# Antibody loops against a Sphingobacterium glutaredoxin

The target was glutaredoxin from Sphingobacterium.

Target sequence: MARIIKFEKNDCVPCDQVSAYLDNKGISYERVNPFDEPELAVKFKVRTVPTVIVLNGEEIQHRIIGFKPQELEEAIAQ

Starting antibody Fv, numbered sequentially along each chain: VH: EVQLQQSGPELVKPGASVKISCKASGYTFTGHHMNWVKQSHGKNLEWIGLINPGNGKTRYNQKFKGKATLTVDKSSRTAYMELLSLTSEDSAVYYCARYGKDSGEMDVWGAGTTVTVSS VL: DIQMTQTTSSLSASLGDRVTISCRASQDIEGYIHWYQQKPDGTVNLLIFYADELHSGVPSRFSGSGSGTDYSLTISNLEQEDIATYFCQQMFRSPWTFGGGTKLEIK

Computed backbone of the complex, before any changes:
Amino acid sequence: MARIIKFEKNDCVPCDQVSAYLDNKGISYERVNPFDEPELAVKFKVRTVPTVIVLNGEEIQHRIIGFKPQELEEAIAQ
Amino acid sequence: EVQLQQSGPELVKPGASVKISCKASGYTFTGHHMNWVKQSHGKNLEWIGLINPGNGKTRYNQKFKGKATLTVDKSSRTAYMELLSLTSEDSAVYYCARYGKDSGEMDVWGAGTTVTVSS
Amino acid sequence: DIQMTQTTSSLSASLGDRVTISCRASQDIEGYIHWYQQKPDGTVNLLIFYADELHSGVPSRFSGSGSGTDYSLTISNLEQEDIATYFCQQMFRSPWTFGGGTKLEIK
């Protein structure tokens, strides 16, 4: 059971590109603003947006920094 | 071109309140959280809190809960801080500072607003 | 709260020198540290974020380093405009706390 967290903010073109990619693929994901939720940002070692974290249970399976369609495709295919 | 224009100096009496402003220009106001920082005696910096200008959500340093209230007016692109029940310990320079596009750095600061509490 | 300690409160150096300003955290902050410059007129500028990333427009003579609890800001080839007070700030755990500052003077 994969949990997908997208760290994002307003006024962020690559954040919008990641959302468009995931939405087009029909993927469910949680949206987190790291400035609103700094404890989560530190927990997952997120320093920039967009960052997509794919979890299996509590284990990080993928960390995708920026808009990287090939990395996103690989993460979703699992 | 990104600028934070703070309101001018305030001379206030103990027990009063004061509201200082920070007008933003040159960027999308709702895209960057606004922080407030206190500088005492020209040296010690303390983070007061922050506000998300998109939705008004705030986060405070516990030390300043009940002392400071943060608000925004999106139409005028202005952040406000109100300081309540002023004492001489509140005499300081107060800065607004926005977050940059990456987490956690305060990349643009206002020039500061001096608040002097005197009897 | 995480305490940030800048043991050196004042530093005097000559033009062209390399100076290093230290900052120690009371616990591991995993590189969640930023450096600010406050000019004598009160103007505050971001220099370095996340320990070692240079902010846009900051001269390359500024650099940051460190890990765990020990971090430093280095200014190579010191210039007159570098007269300022330098502050570190952690963003690992709220509340975000600052070091006490290191005032740099040119002799």
């Amino acid at each position: 059971m994969a949990r997908i967290i997208k760290f994002e903010k307003n006024d962020c073109v690559p954040c919008d590109q990641v959302s468009a990619y995931l939405d087009n693929k029909g993927i469910s994901y949680e949206r987190v603003n790291p400035f609103d939720e700094p404890e989560l940002a530190v927990k997952f070692k997120v320093r920039t947006v967009p960052t997509v974290i794919v979890l299996n249970g509590e284990e990080i399976q993928h960390r995708i920094i920026g808009f990287k369609p090939q990395e996103l495709e690989e993460a979703i295919a699992q | 071109e990104v600028q934070l224009q703070q309101s001018g100096p305030e001379l206030v009496k103990p027990g009063a309140s004061v509201k200082i402003s920070c007008k933003a220009s040159g960027y999308t106001f709702t895209g960057h959280h606004m922080n407030w920082v206190k500088q005492s005696h020209g040296k010690n910096l303390e983070w007061i809190g922050l506000i998300n200008p998109g939705n008004g959500k705030t986060r405070y340093n516990q030390k300043f809960k009940g002392k400071a209230t943060l608000t925004v007016d999106k139409s005028s692109r202005t952040a406000y801080m109100e300081l309540l029940s002023l004492t001489s310990e509140d005499s300081a320079v107060y800065y607004c500072a926005r977050y940059g596009k990456d987490s956690g750095e305060m990349d643009v600061w206002g020039a500061g607003t001096t608040v002097t509490v005197s009897s | 709260d995480i305490q940030m300690t800048q043991t050196t409160s004042s530093l005097s150096a000559s033009l062209g020198d390399r100076v290093t300003i230290s900052c120690r955290a009371s616990q591991d902050i995993e590189g969640y540290i930023h450096w600010y410059q406050q000019k004598p007129d009160g103007t505050v500028n971001l220099l370095i974020f996340y320990a070692d990333e240079l902010h846009s427009g900051v001269p390359s003579r500024f650099s940051g380093s460190g890990s765990g609890t020990d971090y430093s800001l280095t200014i190579s080839n010191l210039e007159q405009e570098d007269i300022a007070t330098y502050f570190c700030q952690q963003m690992f755990r709220s509340p975000w706390t600052f070091g006490g500052g290191t005032k740099l003077e040119i002799k």

All structures and outcomes here were predicted computationally, and none was checked by experiment.

## The heavy chain at the target's Lys9 and Phe35

The first mutant carried heavy-chain K101H in CDR-H3, where Lys101 only grazed the target's Lys9. The edit made the antibody a better predicted binder than the starting design. His101 hydrogen-bonded to the target's Lys9 and Asp11 backbone and packed against Cys12, while the heavy-chain Asp102 backbone gained a bond to the target's Thr48. Replacing a positive charge beside Lys9 with a compact polar ring probably helped. This mutant became the incumbent, the design to beat.

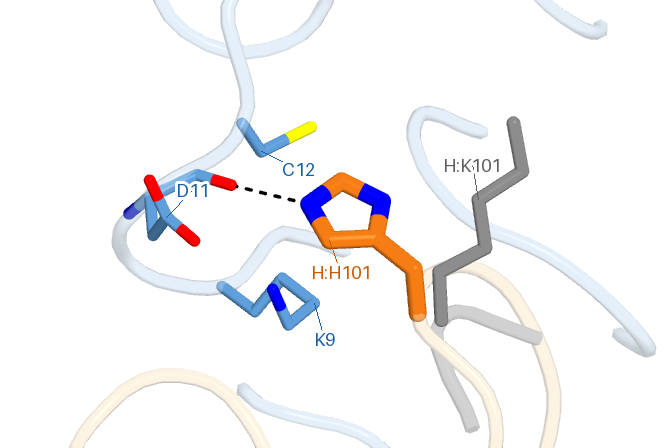
Heavy-chain K101H with the target's Lys9, Asp11 and Cys12, showing the old side chain in gray, the new in orange and target residues in blue. In every panel, a dashed line is a polar contact in that particular model; the text follows the consensus of the predictions, so the two can differ.

Heavy-chain Y99M replaced a CDR-H3 tyrosine that rested on the target's Phe35. It was a predicted loss for binding. Met99 still met Phe35, but the antibody lost contacts with the target's Asn10, Cys12 and Thr48, despite new hydrogen bonds to Asp36 and Lys9. Tyrosine's particular shape may have held the surrounding loops in position.

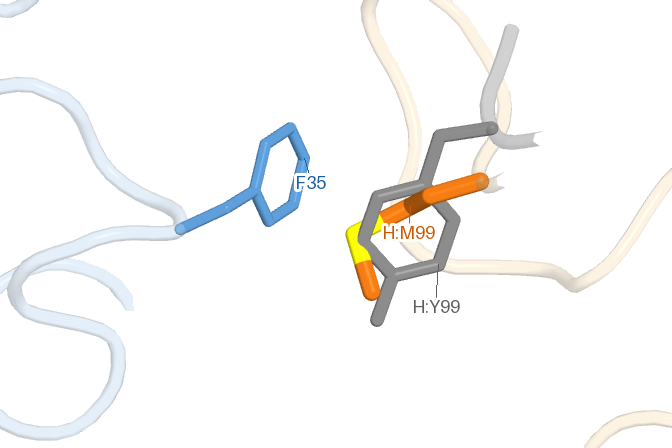
Heavy-chain Y99M beside the target's Phe35.

Heavy-chain G104I added a branched side chain where glycine had hardly reached the target's Phe35. The prediction was for less potent binding than the incumbent's. Ile104 did pack on Phe35, so the contacts did not explain the decline; a stiff, branched residue may have suited the loop poorly.

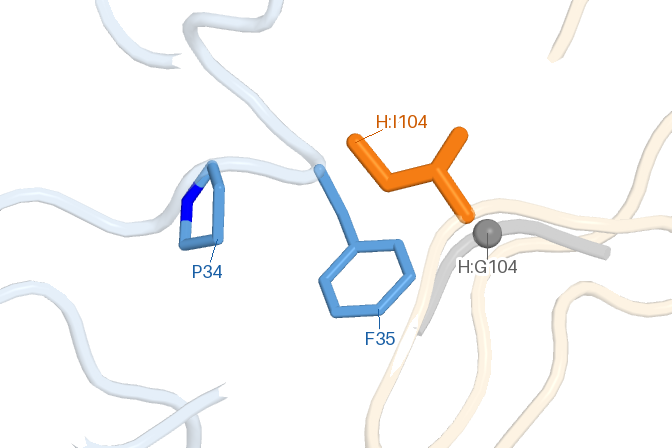
Heavy-chain G104I near the target's Pro34 and Phe35.

Heavy-chain G31K altered a CDR-H1 glycine whose backbone hydrogen-bonded to the target's Lys9. It made the antibody a far poorer predicted binder than the incumbent. No reliable bound arrangement emerged, leaving no contacts to interpret. A long, positive side chain near Lys9 was plausibly unwelcome.

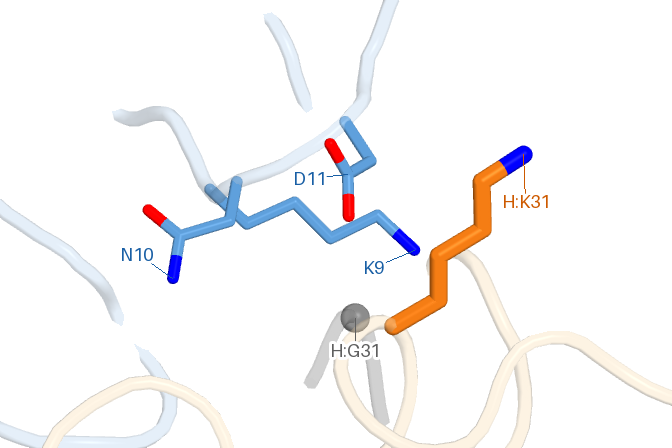
Heavy-chain G31K with the target's Lys9, Asn10 and Asp11.

Heavy-chain H101F/D102L changed neighboring CDR-H3 residues. His101 had engaged the target's Lys9, Asp11 and Cys12, and Asp102 had bonded through its backbone to the target's Thr48 and Val49. The pair was a computed loss for binding. Phe101 packed against histidine's partners without its hydrogen bonds, while Leu102 kept the backbone bonds and added packing on Val49. Lost polar contacts may have outweighed the packing, though neither edit could be blamed individually.

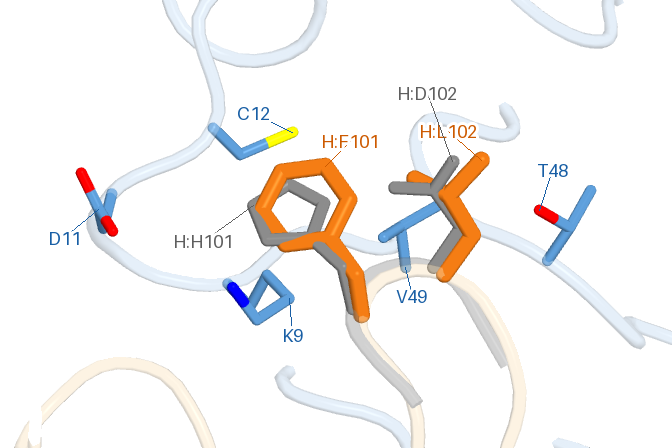
Heavy-chain H101F/D102L with the target's Lys9, Asp11, Cys12, Thr48 and Val49.

## CDR-H2 and its acidic neighbors

Heavy-chain G54D changed a CDR-H2 glycine that had no consistent contact with the target. The edit was predicted to render the antibody more potent at binding than the incumbent. Asp54 packed against the target's Asn10, suggesting that a short polar side chain could use vacant space at this edge. The mutant became the incumbent, carrying K101H and G54D.

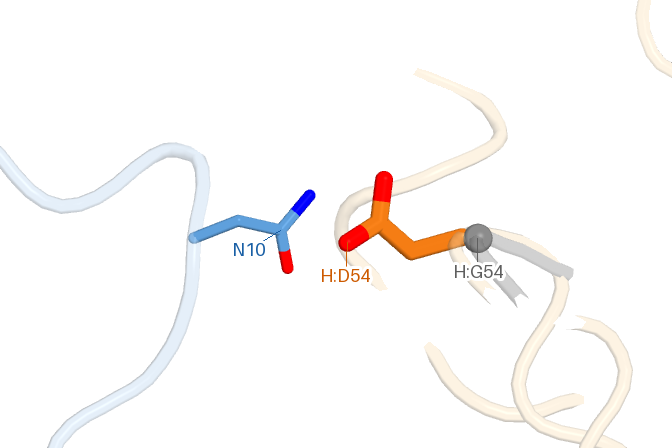
Heavy-chain G54D beside the target's Asn10.

The next mutant combined heavy-chain R59F with light-chain F92Y. On the target, Arg59 had formed a salt bridge with Glu39, bonded to the Asp36 backbone and leaned on Pro38, while Phe92 had covered Val42. Together the edits gave a much poorer modelled binder than the incumbent. Phe59 retained only the Pro38 packing, and Tyr92 stayed on Val42. Losing arginine's charge and hydrogen bonding was the likeliest cause, although a cost from the tyrosine could not be excluded.

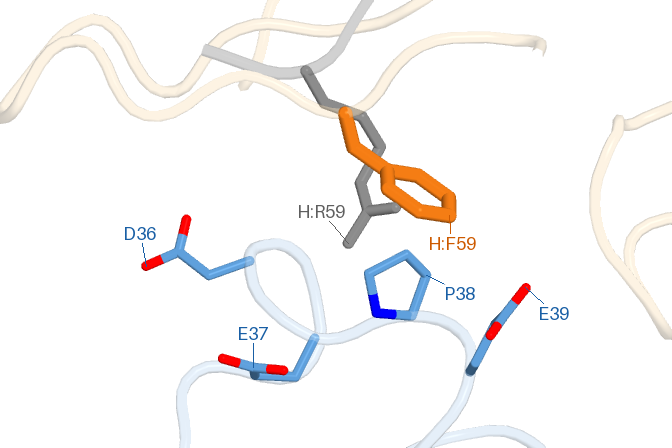
Heavy-chain R59F with the target's Asp36, Glu37, Pro38 and Glu39.

## Around the target's Arg47

Heavy-chain S103E replaced a CDR-H3 serine that brushed the target's Phe35 and Arg47. It was a loss for predicted binding. Glu103 remained just as marginal and formed no salt bridge with Arg47. The contacts gave no clear reason, but an unpaired carboxylate can be costly to shield from water.

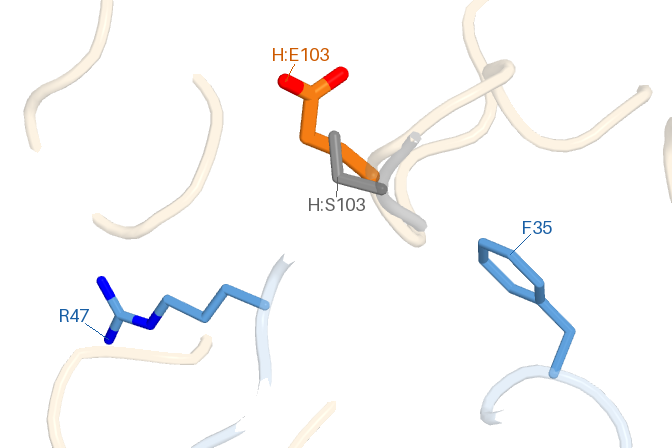
Heavy-chain S103E near the target's Phe35 and Arg47.

Heavy-chain S103N/light-chain Y50M changed that same serine along with a CDR-L2 tyrosine lying against the target's Arg47. The mutant was expected to bind less potently than the incumbent. Asn103 hydrogen-bonded to Arg47, Met50 packed on it, and the heavy chain gained contacts with the target's Lys9, Asn10 and Thr48. However, light-chain Glu30 and Tyr32 both let go of Arg47. The combined edits may have disturbed the light chain's cradle for this arginine.

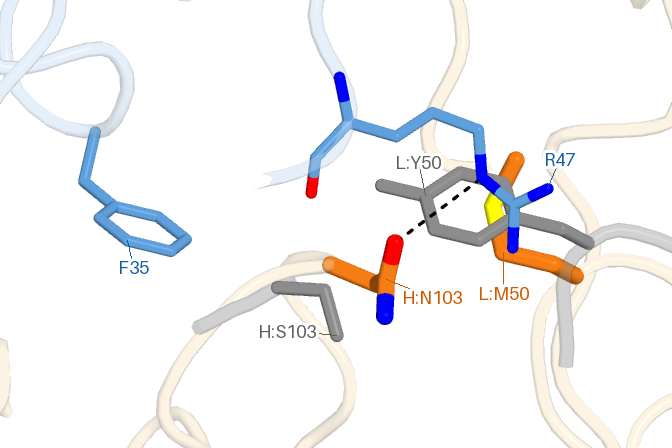
Heavy-chain S103N/light-chain Y50M with the target's Phe35 and Arg47.

## The target's Lys9–Cys12 loop

Heavy-chain T28Y enlarged a CDR-H1 threonine that sat against the target's Asp11. In the prediction, it left the antibody roughly equivalent to the incumbent as a binder. Tyr28 packed on the same aspartate and found no new partner, so its extra bulk seemed tolerated but unused. The incumbent kept threonine.

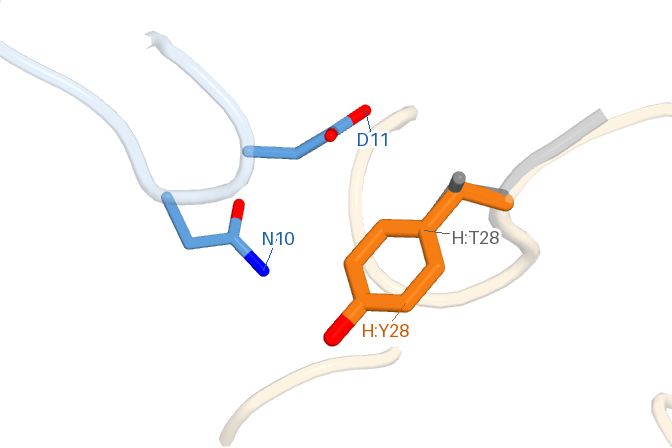
Heavy-chain T28Y with the target's Asn10 and Asp11.

Heavy-chain H101L removed the histidine that bonded to the target's Lys9 and Asp11 and touched Cys12. This was a modelled loss for binding. Leu101 made only a backbone hydrogen bond to Lys9. Taken with the lysine and phenylalanine versions, this suggested that the site preferred a compact polar ring to a long cation or a purely hydrophobic group.

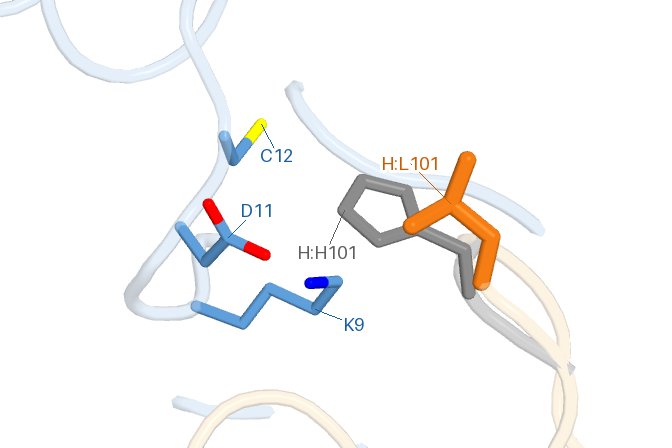
Heavy-chain H101L with the target's Lys9, Asp11 and Cys12.

## The CDR-L1, CDR-H3 and CDR-H1 surfaces

Light-chain G31L modified a CDR-L1 glycine at the fringe of the target's Arg47. The edit was computed to render the antibody less potent at binding than the incumbent. Leu31 itself scarcely reached Arg47, which gained a salt bridge with light-chain Glu53 but lost its bond to the light-chain Glu30 backbone. Hydrophobic bulk may have shifted the arginine into a less favorable position.

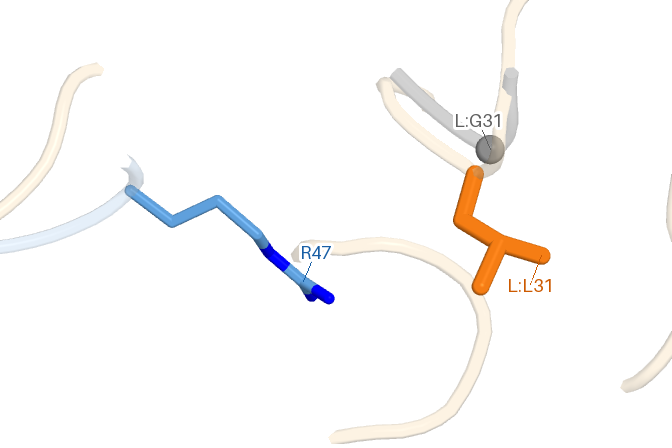
Light-chain G31L near the target's Arg47.

Heavy-chain G104Q/light-chain G31N replaced glycines that lightly touched the target's Phe35 and Arg47, respectively. The result was a predicted binder about equal to the incumbent. Gln104 packed on Phe35 and bonded to the target's Pro34 backbone, Asn31 stayed peripheral, and heavy-chain Asp54 slipped off the target's Asn10. Glycine thus appeared dispensable at these sites, with polar replacements perhaps easier to accommodate than hydrophobic ones, though opposing effects could have cancelled. Neither edit was kept.

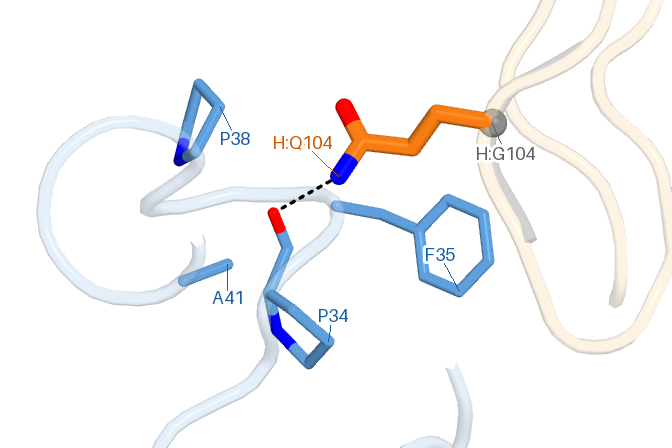
Heavy-chain G104Q with the target's Pro34, Phe35, Pro38 and Ala41.

Heavy-chain Y99W enlarged the ring that lay on the target's Phe35. It was a large predicted loss for binding. Trp99 still packed on Phe35, and the contacts offered no explanation. Since methionine had also fared worse, the site seemed to need tyrosine's size and shape, or possibly its hydroxyl.

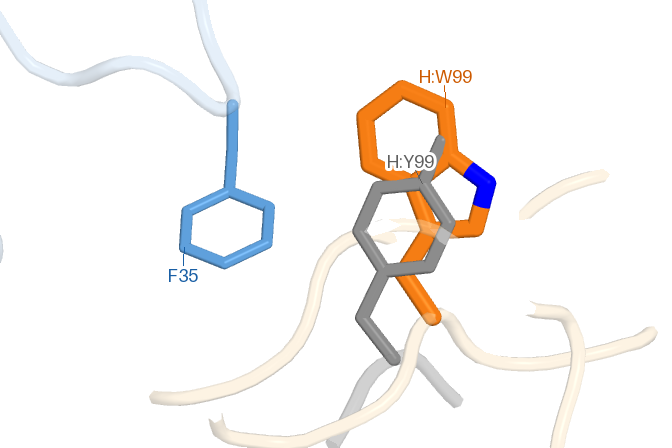
Heavy-chain Y99W beside the target's Phe35.

Heavy-chain G31K was tried again, now with Asp54 present, at the glycine whose backbone bonded to the target's Lys9. Predicted binding was far less potent than the incumbent's. Lys31 kept that bond and packed on the target's Asp11, but heavy-chain Thr28 lost Asp11 and heavy-chain Thr30 lost the target's Asn10. Heavy-chain Asp54 traded packing on Asn10 for a hydrogen bond, and the heavy-chain His101 backbone bonded to Lys9. In both backgrounds, lysine may have crowded CDR-H1 away from its close fit.

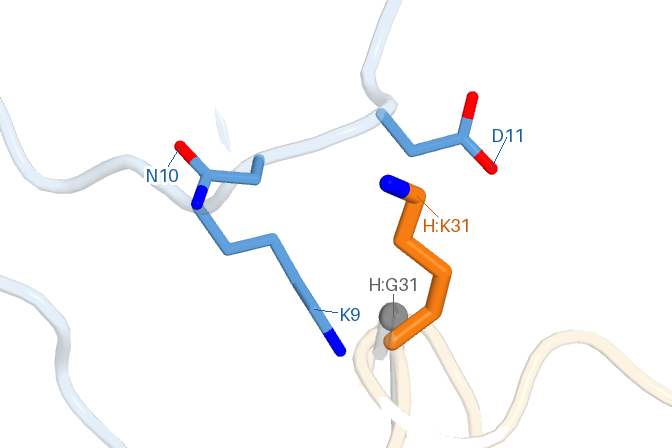
Heavy-chain G31K with the target's Lys9, Asn10 and Asp11.

## The target's Ala41–Val49 stretch

Heavy-chain D102N neutralized an aspartate whose backbone bonded to the target's Thr48. It made the antibody a better predicted binder than the incumbent. Asn102 held Thr48 and paired backbone to backbone with the target's Val49, as aspartate had at times. Heavy-chain His33 and His101 gained contacts with the target's Phe35, Lys9 and Asp11, while heavy-chain Asp54 lost its Asn10 packing and heavy-chain Arg59 its Asp36 bond. A neutral amide was probably easier to settle beside valine than a charge. D102N joined the incumbent.

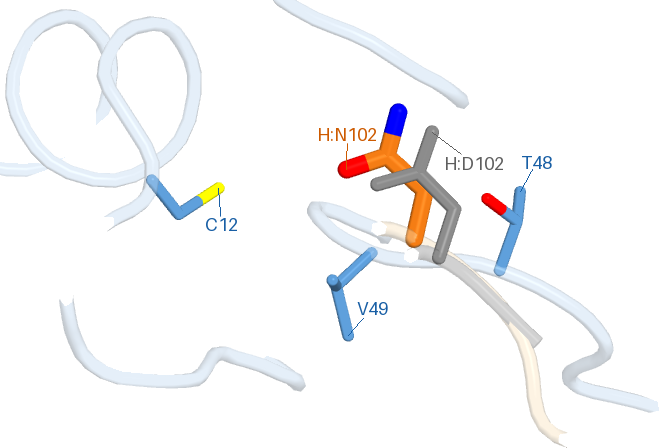
Heavy-chain D102N with the target's Cys12, Thr48 and Val49.

Light-chain Y32W/M91Q changed residues in CDR-L1 and CDR-L3. Tyr32 had packed on the target's Val42 and Arg47 and bonded to the Val46 backbone, whereas Met91 had no lasting target contact. The pair was a computed gain for binding. Trp32 gave up the hydrogen bond but spread across Ala41, Val42, Val46 and Arg47, and Gln91 just skimmed Val42. Heavy-chain Asp54 and Asn102 packed on the target's Asn10 and Val49, respectively, while heavy-chain Ser103 left the target's Thr48. The broad indole plausibly suited this largely nonpolar patch, but its share could not be separated from glutamine's. Both edits entered the incumbent.

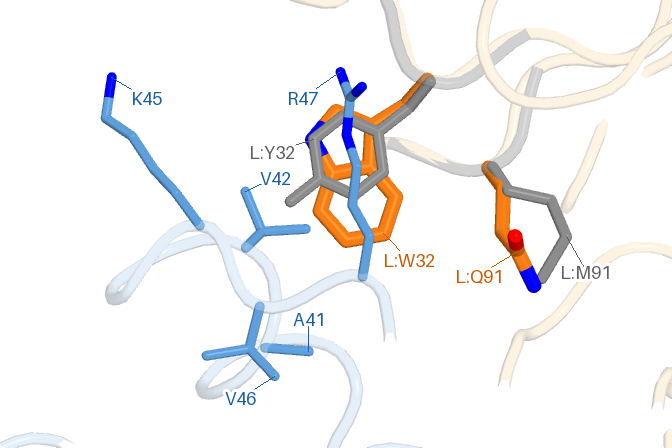
Light-chain Y32W/M91Q with the target's Ala41, Val42, Lys45, Val46 and Arg47.

Light-chain F92P replaced the CDR-L3 phenylalanine covering the target's Val42. It was predicted to render the antibody much less potent at binding than the incumbent. Pro92 still touched Val42, and CDR-H3 gained hydrogen bonds to the target's Val46, Arg47 and Thr48, but heavy-chain His33, Asp54 and Asn55 lost contacts with the target's Phe35, Asn10 and Asp36. Proline's small ring and constrained backbone may have changed how the whole antibody sat.

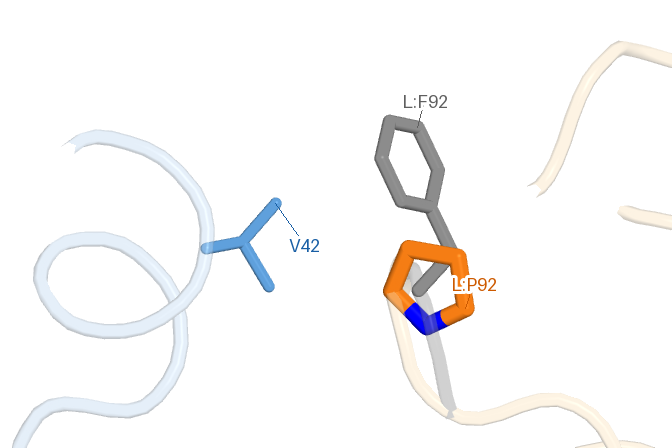
Light-chain F92P beside the target's Val42.

## The interface as a whole

The best design carried heavy-chain G54D/K101H/D102N and light-chain Y32W/M91Q. It had a confidently modelled interface and was predicted to bind far better than the starting antibody.

Final sequence: VH: EVQLQQSGPELVKPGASVKISCKASGYTFTGHHMNWVKQSHGKNLEWIGLINPDNGKTRYNQKFKGKATLTVDKSSRTAYMELLSLTSEDSAVYYCARYGHNSGEMDVWGAGTTVTVSS VL: DIQMTQTTSSLSASLGDRVTISCRASQDIEGWIHWYQQKPDGTVNLLIFYADELHSGVPSRFSGSGSGTDYSLTISNLEQEDIATYFCQQQFRSPWTFGGGTKLEIK

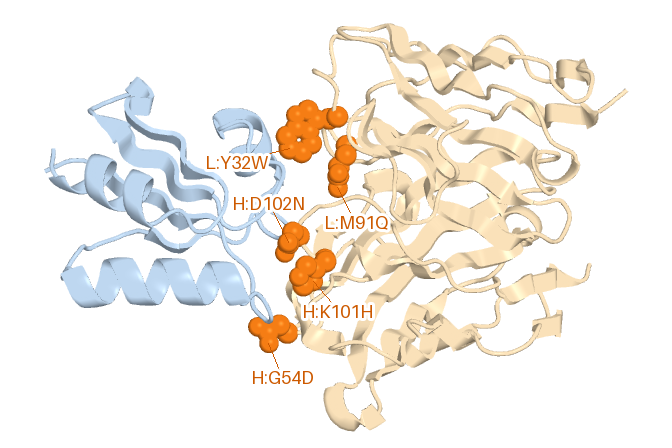
The final complex, with the target in pale blue, the antibody in pale orange and side chains that differ from the start as orange spheres.

At the target's Lys9–Cys12 loop, the predictions favored small or polar heavy-chain residues: Gly31, Asp54 and His101, although His101 retained only a backbone bond to Lys9 in the final model. Against the target's Thr48 and Val49, they preferred neutral, polar heavy-chain Asn102.

In the center, they favored heavy-chain Tyr99 on the target's Phe35. The acidic stretch beside it was met by complementary heavy-chain groups: His33, Asn52 and Asn55 hydrogen-bonded to Asp36, Lys57 paired with Glu37, and Arg59 paired with Glu39. Of these, only Arg59 was varied, and only in a double mutant.

On the light chain, the favored surface was aromatic, with Trp32 (introduced alongside Gln91), Tyr50, Phe92 and Trp96 covering the target's Pro38, Ala41, Val42, Val46 and Arg47. Light-chain Glu30 added a salt bridge to the target's Lys45.

The predictions argued most strongly against lysine at heavy-chain 31, tryptophan at heavy-chain 99, proline at light-chain 92, and heavy-chain R59F combined with light-chain F92Y. They also disfavored hydrophobic replacements at heavy-chain 101 and 104 and light-chain 31, and glutamate at heavy-chain 103. Added contacts often failed to improve predicted binding, especially when established ones were lost elsewhere.